# Minibinder mutations against a Sphingobacteriaceae plasmid stabilization system protein

The target was a plasmid stabilization system protein from Sphingobacteriaceae.

Target sequence: MSHPISVSKTALETFETIRNQIRERLGKKAVEDFERNTIKILTLIQQSPYMYKETELNPNIRKGLIKKVSSVFYEIKSDRIEVLFFWDNRQEPML

Starting minibinder: MFEKEVKELKEELKNNPVSPEARKILEKLISKMESLVKEGNPKDIPQIKMLYLIIKVVLKIAIEEAKKQ

Structure prediction before any mutation:
């Protein structure tokens, strides 16, 4: 039985920022690929929430990979999976 | 622009408990935000806003985790 996915306001805003950066640099096709790959990764996370490594921040917070473009950070809660924010992997690897 | 926000984040990190690992991560994130703010390039405003939002989430999580221990 899978947990429902909840997307935080911060996650939406960081997703939009990264999507806009992709559009400016690489164009519409790259945006469509990013969107498709994001949906694919969120589906995998819903099916297998523990497949990605824990972060050093908290044992319940994990980092999923969306190709080499972005990471998605999510928290596994008792009743849901909450998407916290998206991170742009083309900047320094601070996360 | 955003200098106040950098100062507020630094004070919040200073005044709250976080693990050594979380502190190291947060210091790097805040330092990156500060460097972009100092450089003043308008093209960086979206990245600065994104960093601010991420740092606030990470800081909240780190403080809550430290309080459990």
């Amino acid at each position: 039985m899978s947990h429902p996915i909840s997307v935080s306001k911060t996650a939406l805003e960081t997703f939009e920022t990264i999507r806009n950066q992709i559009r400016e640099r690489l164009g519409k096709k790259a945006v469509e690929d990013f969107e498709r790959n994001t949906i694919k990764i969120l589906t995998l996370i819903q099916q297998s929430p523990y497949m990605y490594k824990e972060t050093e921040l908290n044992p319940n917070i994990r980092k999923g990979l969306i190709k080499k473009v972005s990471s998605v950070f999510y928290e596994i809660k008792s009743d849901r999976i909450e998407v916290l924010f998206f991170w742009d992997n083309r900047q320094e690897p601070m996360l | 622009m955003f200098e106040k926000e950098v100062k507020e984040l630094k004070e919040e990190l200073k005044n709250n408990p976080v693990s050594p690992e979380a502190r190291k991560i947060l210091e790097k994130l805040i330092s990156k935000m500060e460097s972009l703010v100092k450089e003043g390039n308008p093209k960086d405003i979206p990245q600065i806003k994104m960093l601010y939002l991420i740092i606030k989430v990470v800081l909240k999580i780190a403080i809550e985790e430290a309080k459990k221990q």

All structures and binding outcomes here were computed, and none was checked by experiment.

## Helix 2 and the end of helix 3

The first mutant changed Leu29 to Trp in binder helix 2, where the leucine packed against the target's Trp87, Met94 and Leu95. It scored far below the starting design, which stayed the incumbent. No reliable complex could be modelled, perhaps because the indole ring was too large for a space that leucine already filled.

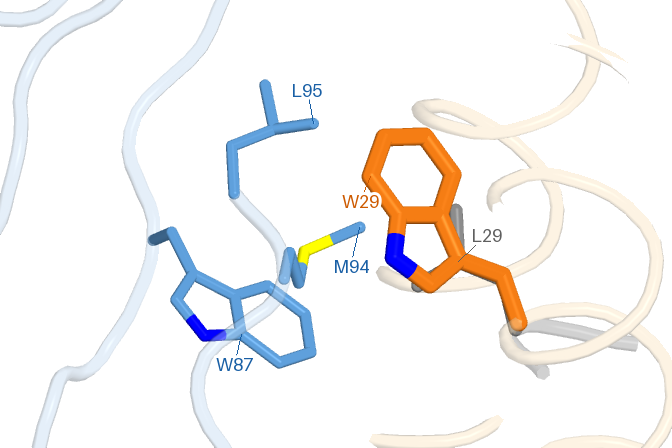
Binder Leu29 to Trp beside target Trp87, Met94 and Leu95, with the old side chain in gray, the new one in orange and target residues in blue. In every panel, a dashed line is a polar contact in that particular model; the text follows the consensus of the predictions, so the two can differ.

Glu21 to Lys altered a helix 2 residue that only grazed the target's Glu56. The mutation was predicted to improve binding and was carried forward. The lysine packed against that glutamate, and replacing a like charge with an opposite one probably turned repulsion into attraction.

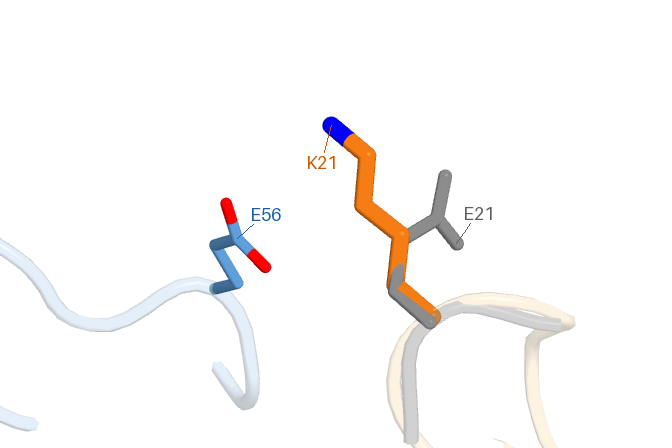
Binder Glu21 to Lys with target Glu56.

Leu9 to Phe was paired with Glu65 to Tyr. Leu9, in binder helix 1, had no steady target contact, while Glu65, in helix 3, packed against and hydrogen-bonded to target Asn58. The predicted effect was positive, and both mutations joined the incumbent. The new phenylalanine remained outside the interface, and the tyrosine gave up the hydrogen bond but lay against target Asn58 and Pro59. Aromatic rings often pack well on proline, a plausible source of the gain, although neither mutation was tested alone.

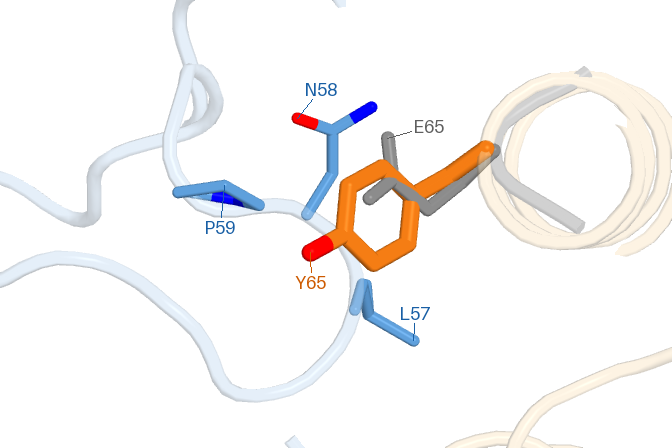
Binder Glu65 to Tyr with target Leu57, Asn58 and Pro59.

Leu29 to Lys revisited the binder position facing target Trp87, Met94 and Leu95. It came with Leu53 to Val in helix 3, where the leucine rested on target Glu13. The pair was predicted to be highly damaging, and no dependable binding pose emerged. Burying a charge in a nonpolar patch is usually costly, but the shorter valine may have contributed too.

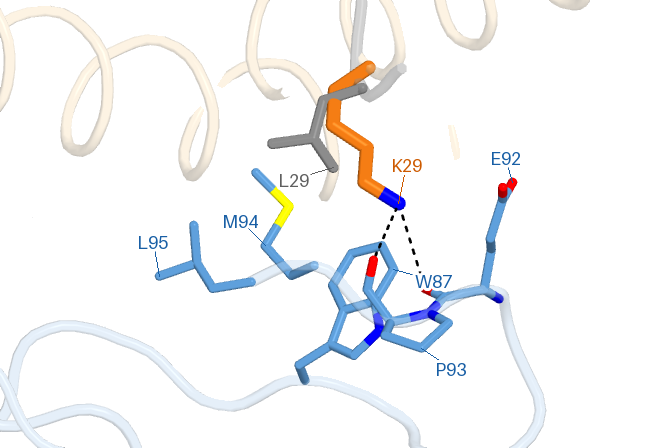
Binder Leu29 to Lys with target Trp87, Glu92, Pro93, Met94 and Leu95.

## The helix 3 face and positions outside the interface

One mutant combined Val57 to Phe with Tyr65 to Met. The valine sat against target Thr10 and Phe85, and the tyrosine against target Asn58 and Pro59. It scored well below the incumbent. The binder could not be placed with confidence, so crowding by the phenylalanine and loss of the tyrosine ring were both only possible explanations.

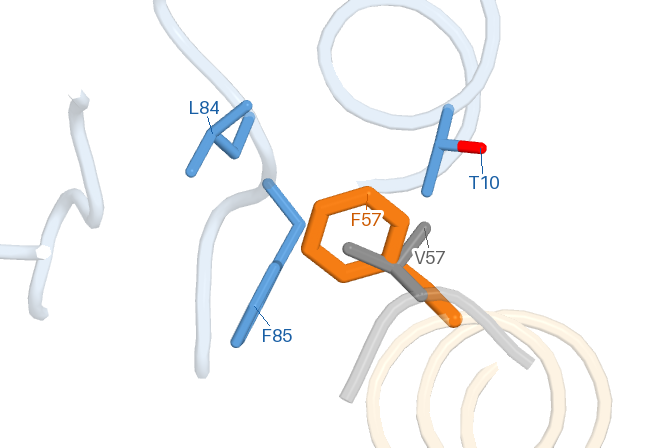
Binder Val57 to Phe with target Thr10, Leu84 and Phe85.

Glu34 to Asp shortened a helix 2 side chain that made no lasting contact with the target. It was predicted to be tolerated, with about the same result as the incumbent, and was not retained. The aspartate also stayed clear of the target, as expected for a conservative change there. Elsewhere, binder Ile61 gained packing on target Leu84, and binder Lys21 lost a salt bridge to target Glu56.

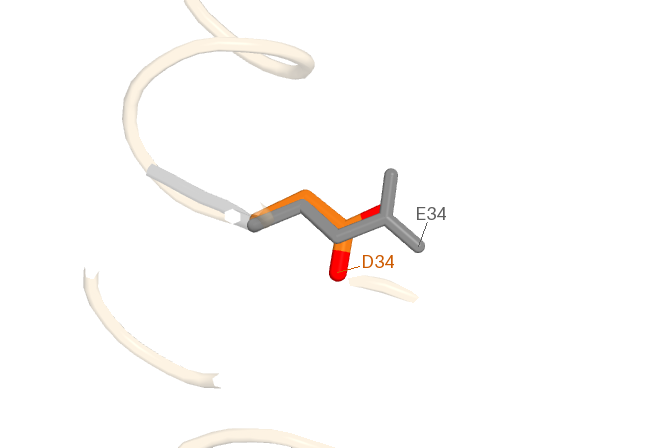
Binder Glu34 to Asp, with no target residue near enough to be drawn.

Leu26 to Ala trimmed another helix 2 residue without a steady target contact. This mutant scored above the incumbent and replaced it. The alanine did not engage the target either, but binder Ala22 and Ile61 now packed on target Leu57. Binder Ile61 also exchanged its packing on target Asn58 for a backbone hydrogen bond to it. Removing bulk may have let the helices settle more closely against this loop.

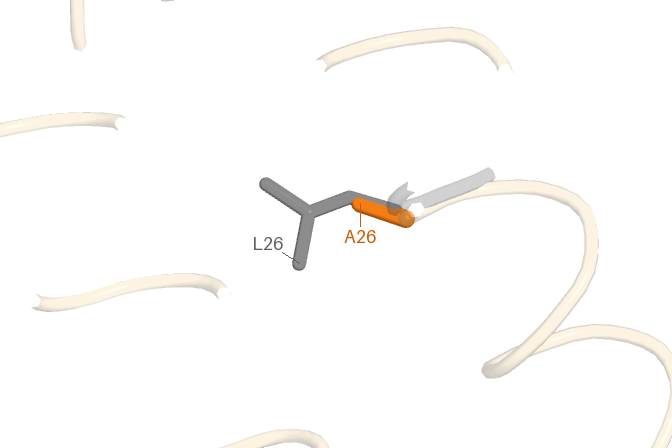
Binder Leu26 to Ala, with no target residue within drawing range.

## Side chains facing the target's loops and helix

Ile25 to Phe, at a helix 2 position that packed on target Leu57, was tested with Tyr65 to Lys, opposite target Asn58 and Pro59. Together they were predicted to impair binding and were dropped. The lysine kept both loop contacts, and the phenylalanine reached target Phe73 and Leu95 as well as Leu57. Binder Lys28 and Lys32 picked up target Pro93, and the latter also packed on target Glu92. However, binder Lys28 and Leu29 left target Met94, and the salt bridge from binder Lys21 to target Glu56 disappeared. The larger ring may have displaced helix 2, though the two mutations could not be separated.

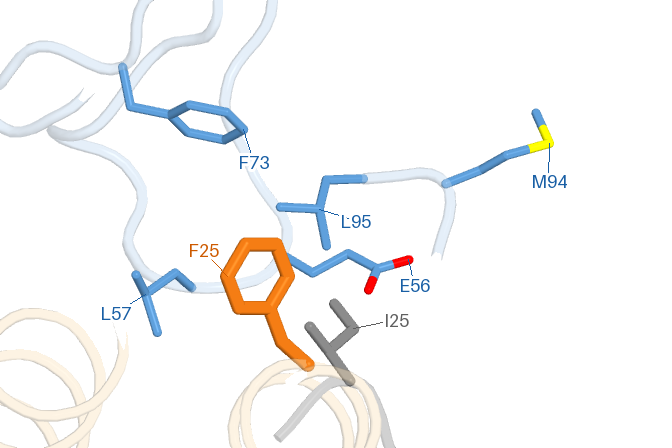
Binder Ile25 to Phe with target Glu56, Leu57, Phe73, Met94 and Leu95.

Ala22 to Val and Leu53 to Phe enlarged binder residues that touched target Leu57 and Glu13, respectively. The predicted effect was strongly negative. Both new side chains kept their partners, but binder Ile25 and Ile61 came away from target Leu57, and the backbone hydrogen bond to target Asn58 was lost. A branched residue at binder position 22 may have pushed the loop away, with the phenylalanine's share unknown.

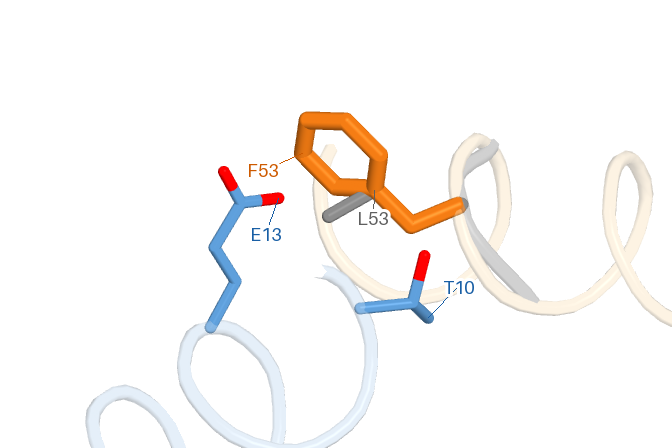
Binder Leu53 to Phe with target Thr10 and Glu13.

Leu29 to Phe put an aromatic ring at the binder position facing target Trp87, Met94 and Leu95, while Tyr65 to Met removed the one facing target Asn58 and Pro59. This mutant was predicted to destabilize the complex substantially. The phenylalanine retained the leucine's partners, but the methionine touched only target Pro59. Binder Ile25 gained target Glu56 and Leu95, and binder Met50 gained target Trp87. Meanwhile, binder Lys21 lost its salt bridge, Ala22 left target Leu57, and Val58 left target Phe85. These scattered shifts suggested a poorer overall fit, to which either mutation could have contributed.

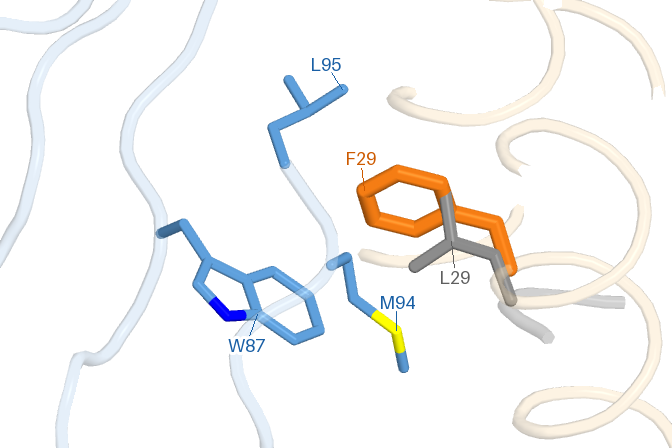
Binder Leu29 to Phe with target Trp87, Met94 and Leu95.

In helix 3, Gln47 to Arg replaced a hydrogen-bond partner of target Gln91, and Leu51 to Tyr replaced a residue resting on target Trp87. The mutant scored far below the incumbent. The arginine formed a salt bridge with target Glu92 instead, and the tyrosine kept its packing while also touching and hydrogen-bonding to that glutamate. These contacts did not explain the decline, although new polar bonds need not repay the cost of shedding water.

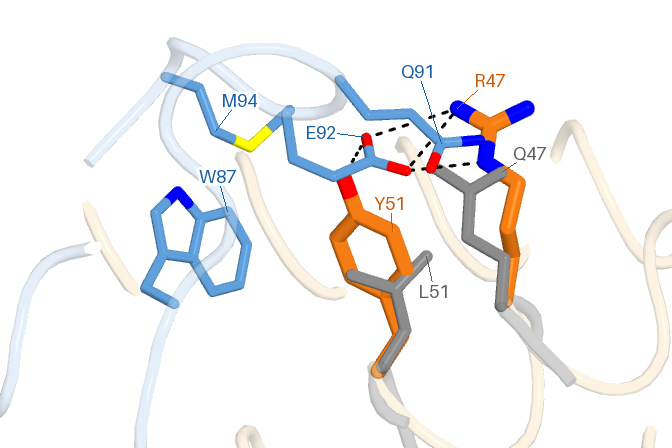
Binder Leu51 to Tyr and Gln47 to Arg with target Trp87, Gln91, Glu92 and Met94.

## Helix 3 and its helix 2 neighbors

Ser31 to Ala in helix 2 and Lys60 to Arg in helix 3 changed two binder residues that lacked steady target contacts. The combination was predicted to be advantageous and became the incumbent. The alanine stayed off the target, and the arginine merely brushed target Leu84, so contacts offered little explanation. Alanine favors helices more than serine does and may have steadied the binder, but its effect was not isolated.

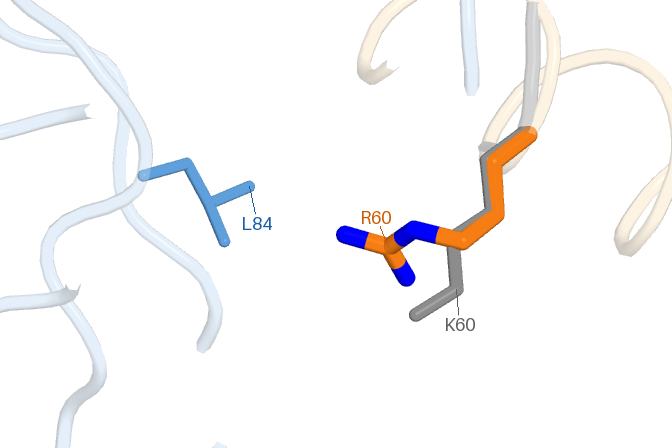
Binder Lys60 to Arg with target Leu84.

Val58 to Leu lengthened a helix 3 side chain that packed on target Leu57 and Phe85. This small addition was predicted to impair binding severely. The leucine kept both partners, but binder Val57 lost target Phe85. Binder Ile61 lost target Leu57 and its backbone hydrogen bond, returning to simple packing on target Asn58. The longer side chain probably propped the helix away from the surface.

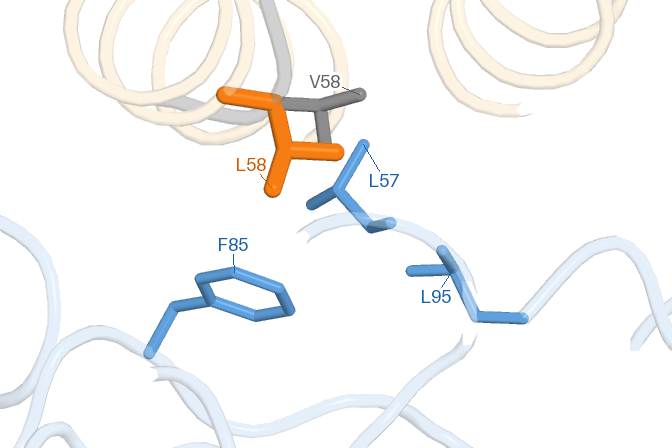
Binder Val58 to Leu with target Leu57, Phe85 and Leu95.

Met50 to Gln made a helix 3 residue lying on target Thr14 and Thr17 more polar, while Tyr65 to Glu restored the starting residue opposite target Asn58 and Pro59. The mutant scored below the incumbent. The glutamine reached only target Thr14, and the glutamate regained its hydrogen bond to target Asn58 but did not touch Pro59. Binder Ile61 again traded target Leu57 and the backbone bond for packing on target Asn58. Reduced nonpolar coverage at either site could have accounted for the result.

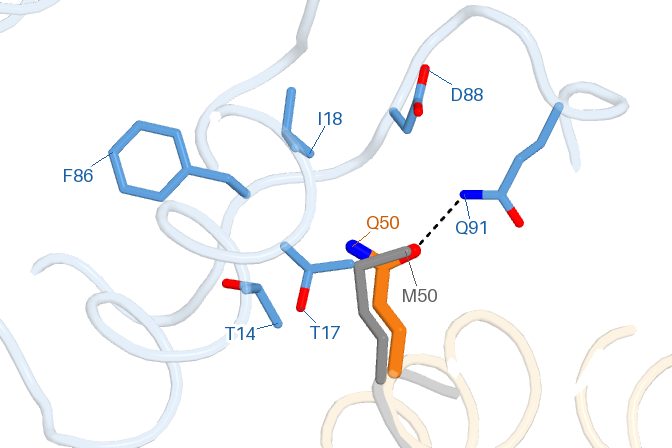
Binder Met50 to Gln with target Thr14, Thr17, Ile18, Phe86, Asp88 and Gln91.

Lys32 to Gly and Val57 to Gly removed two binder side chains. The lysine, in helix 2, formed a salt bridge with target Glu92 and packed on Met94, while the valine touched target Thr10, Leu84 and Phe85. The pair was predicted to destabilize the complex greatly. Only a faint contact between binder Gly32 and target Met94 survived at these positions. Beyond the lost interactions, the flexible glycines may have weakened both helices.

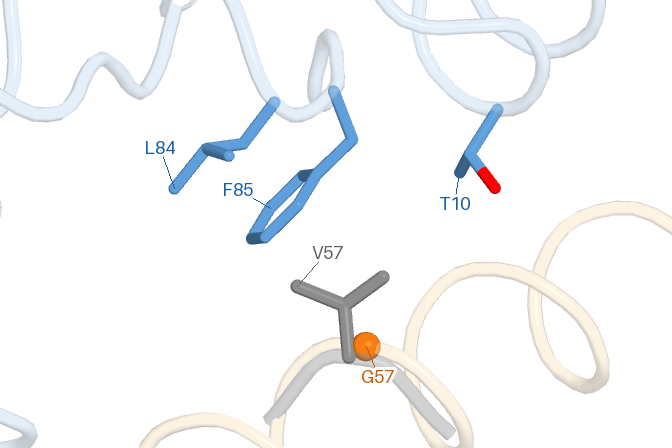
Binder Val57 to Gly with target Thr10, Leu84 and Phe85.

Lys32 to Glu reversed the binder charge facing target Glu92 and Met94, and Val58 to His changed the residue against target Leu57 and Phe85. The predicted effect was sharply negative, with no credible pose for the complex. Repulsion between glutamates and a bulky polar ring in a tight nonpolar site were both plausible causes.

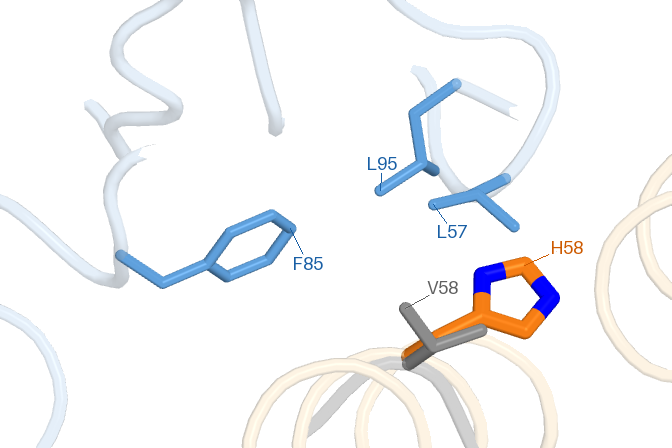
Binder Val58 to His, laid onto the earlier design's pose, with target Leu57, Phe85 and Leu95.

## The target's Glu56–Pro59 loop

Lys21 to Met removed the binder charge next to target Glu56, and Tyr65 to Val shrank the residue covering target Asn58 and Pro59. This mutant was predicted to be very damaging. The methionine still packed on the glutamate, but the valine reached only the asparagine. Binder Ala22 lost target Leu57, and binder Ile61 lost its backbone hydrogen bond. The hold on the loop had probably loosened at both ends.

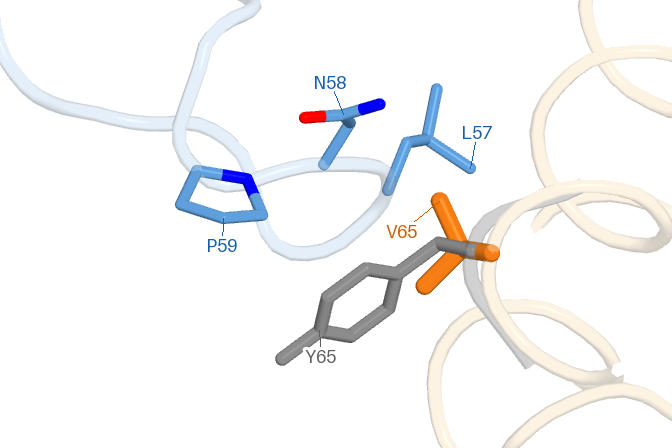
Binder Tyr65 to Val with target Leu57, Asn58 and Pro59.

Ala22 to Thr changed only the small binder residue packed on target Leu57. It scored far below the incumbent. The threonine hydrogen-bonded to the backbone of target Glu56 in place of that packing. Binder Ile61 lost target Leu57 and its backbone bond, and packed on target Asn58 instead. Threonine is branched like the valine tried earlier, so both results suggested too little room at this position.

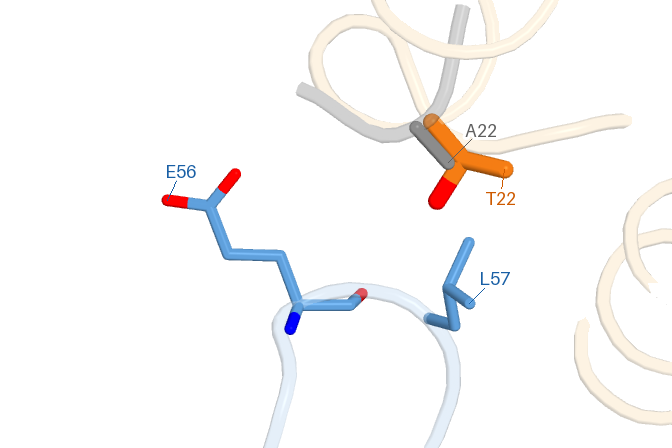
Binder Ala22 to Thr with target Glu56 and Leu57.

Val58 to Met altered the binder residue against target Leu57 and Phe85. It was combined with Ile61 to Ser, where the binder's isoleucine packed on target Leu57 and the target's own Ile61, and made the backbone bond to target Asn58. The pair was predicted to impair binding markedly. The methionine kept only target Leu57, the serine made only a hydrogen bond to target Asn58, and binder Lys28 lost target Met94. Both a poor methionine fit and the missing isoleucine packing may have mattered.

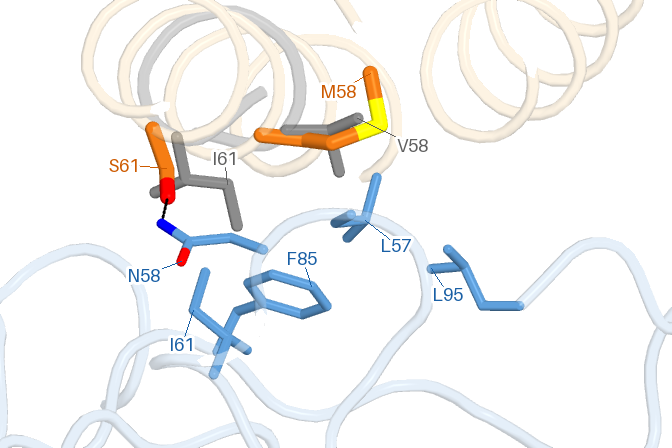
Binder Ile61 to Ser and Val58 to Met with target Leu57, Asn58, Ile61, Phe85 and Leu95.

## What the predictions favor

The best design carried Leu9 to Phe, Glu21 to Lys, Leu26 to Ala, Ser31 to Ala, Lys60 to Arg and Glu65 to Tyr. It scored far above the starting design, and its interface was predicted with confidence.

Final minibinder: MFEKEVKEFKEELKNNPVSPKARKIAEKLIAKMESLVKEGNPKDIPQIKMLYLIIKVVLRIAIEYAKKQ

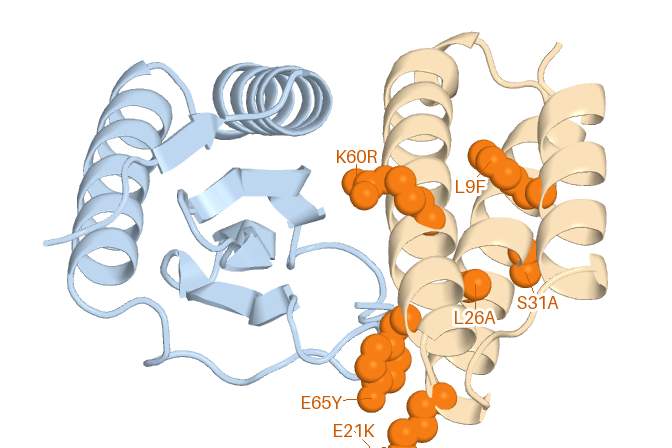
The final complex, with the target in pale blue, the binder in pale orange and side chains that differ from the start as orange spheres.

The predictions favored closely fitting aliphatic side chains across the target's nonpolar surface. Binder Leu29 suited target Trp87, Met94 and Leu95, and binder Val58 suited target Leu57 and Phe85. A larger residue at either position was strongly disfavored even as a single mutation. Binder Met50, Leu51, Leu53, Ile54 and Val57 extended this face over the target's helix and strands, although none was mutated alone and Ile54 was never varied.

Along the target's Glu56–Pro59 loop, the favored binder had a positive charge at position 21, a small alanine at 22, isoleucines at 25 and 61, and a tyrosine at 65. The backbone hydrogen bond from binder Ile61 to target Asn58 appeared once binder position 26 was trimmed to alanine, and it vanished in several lower-scoring mutants. At the target's other loop, binder Lys32 paired with Glu92, binder Gln47 bonded to Gln91, and binder Lys28 packed on Met94.

The predictions argued against extra bulk at binder positions 22, 29 and 58 and, less directly, against glycines or polar replacements in the packed face. New hydrogen bonds and salt bridges were poor guides on their own, and the favored designs preserved the fit of the surrounding residues.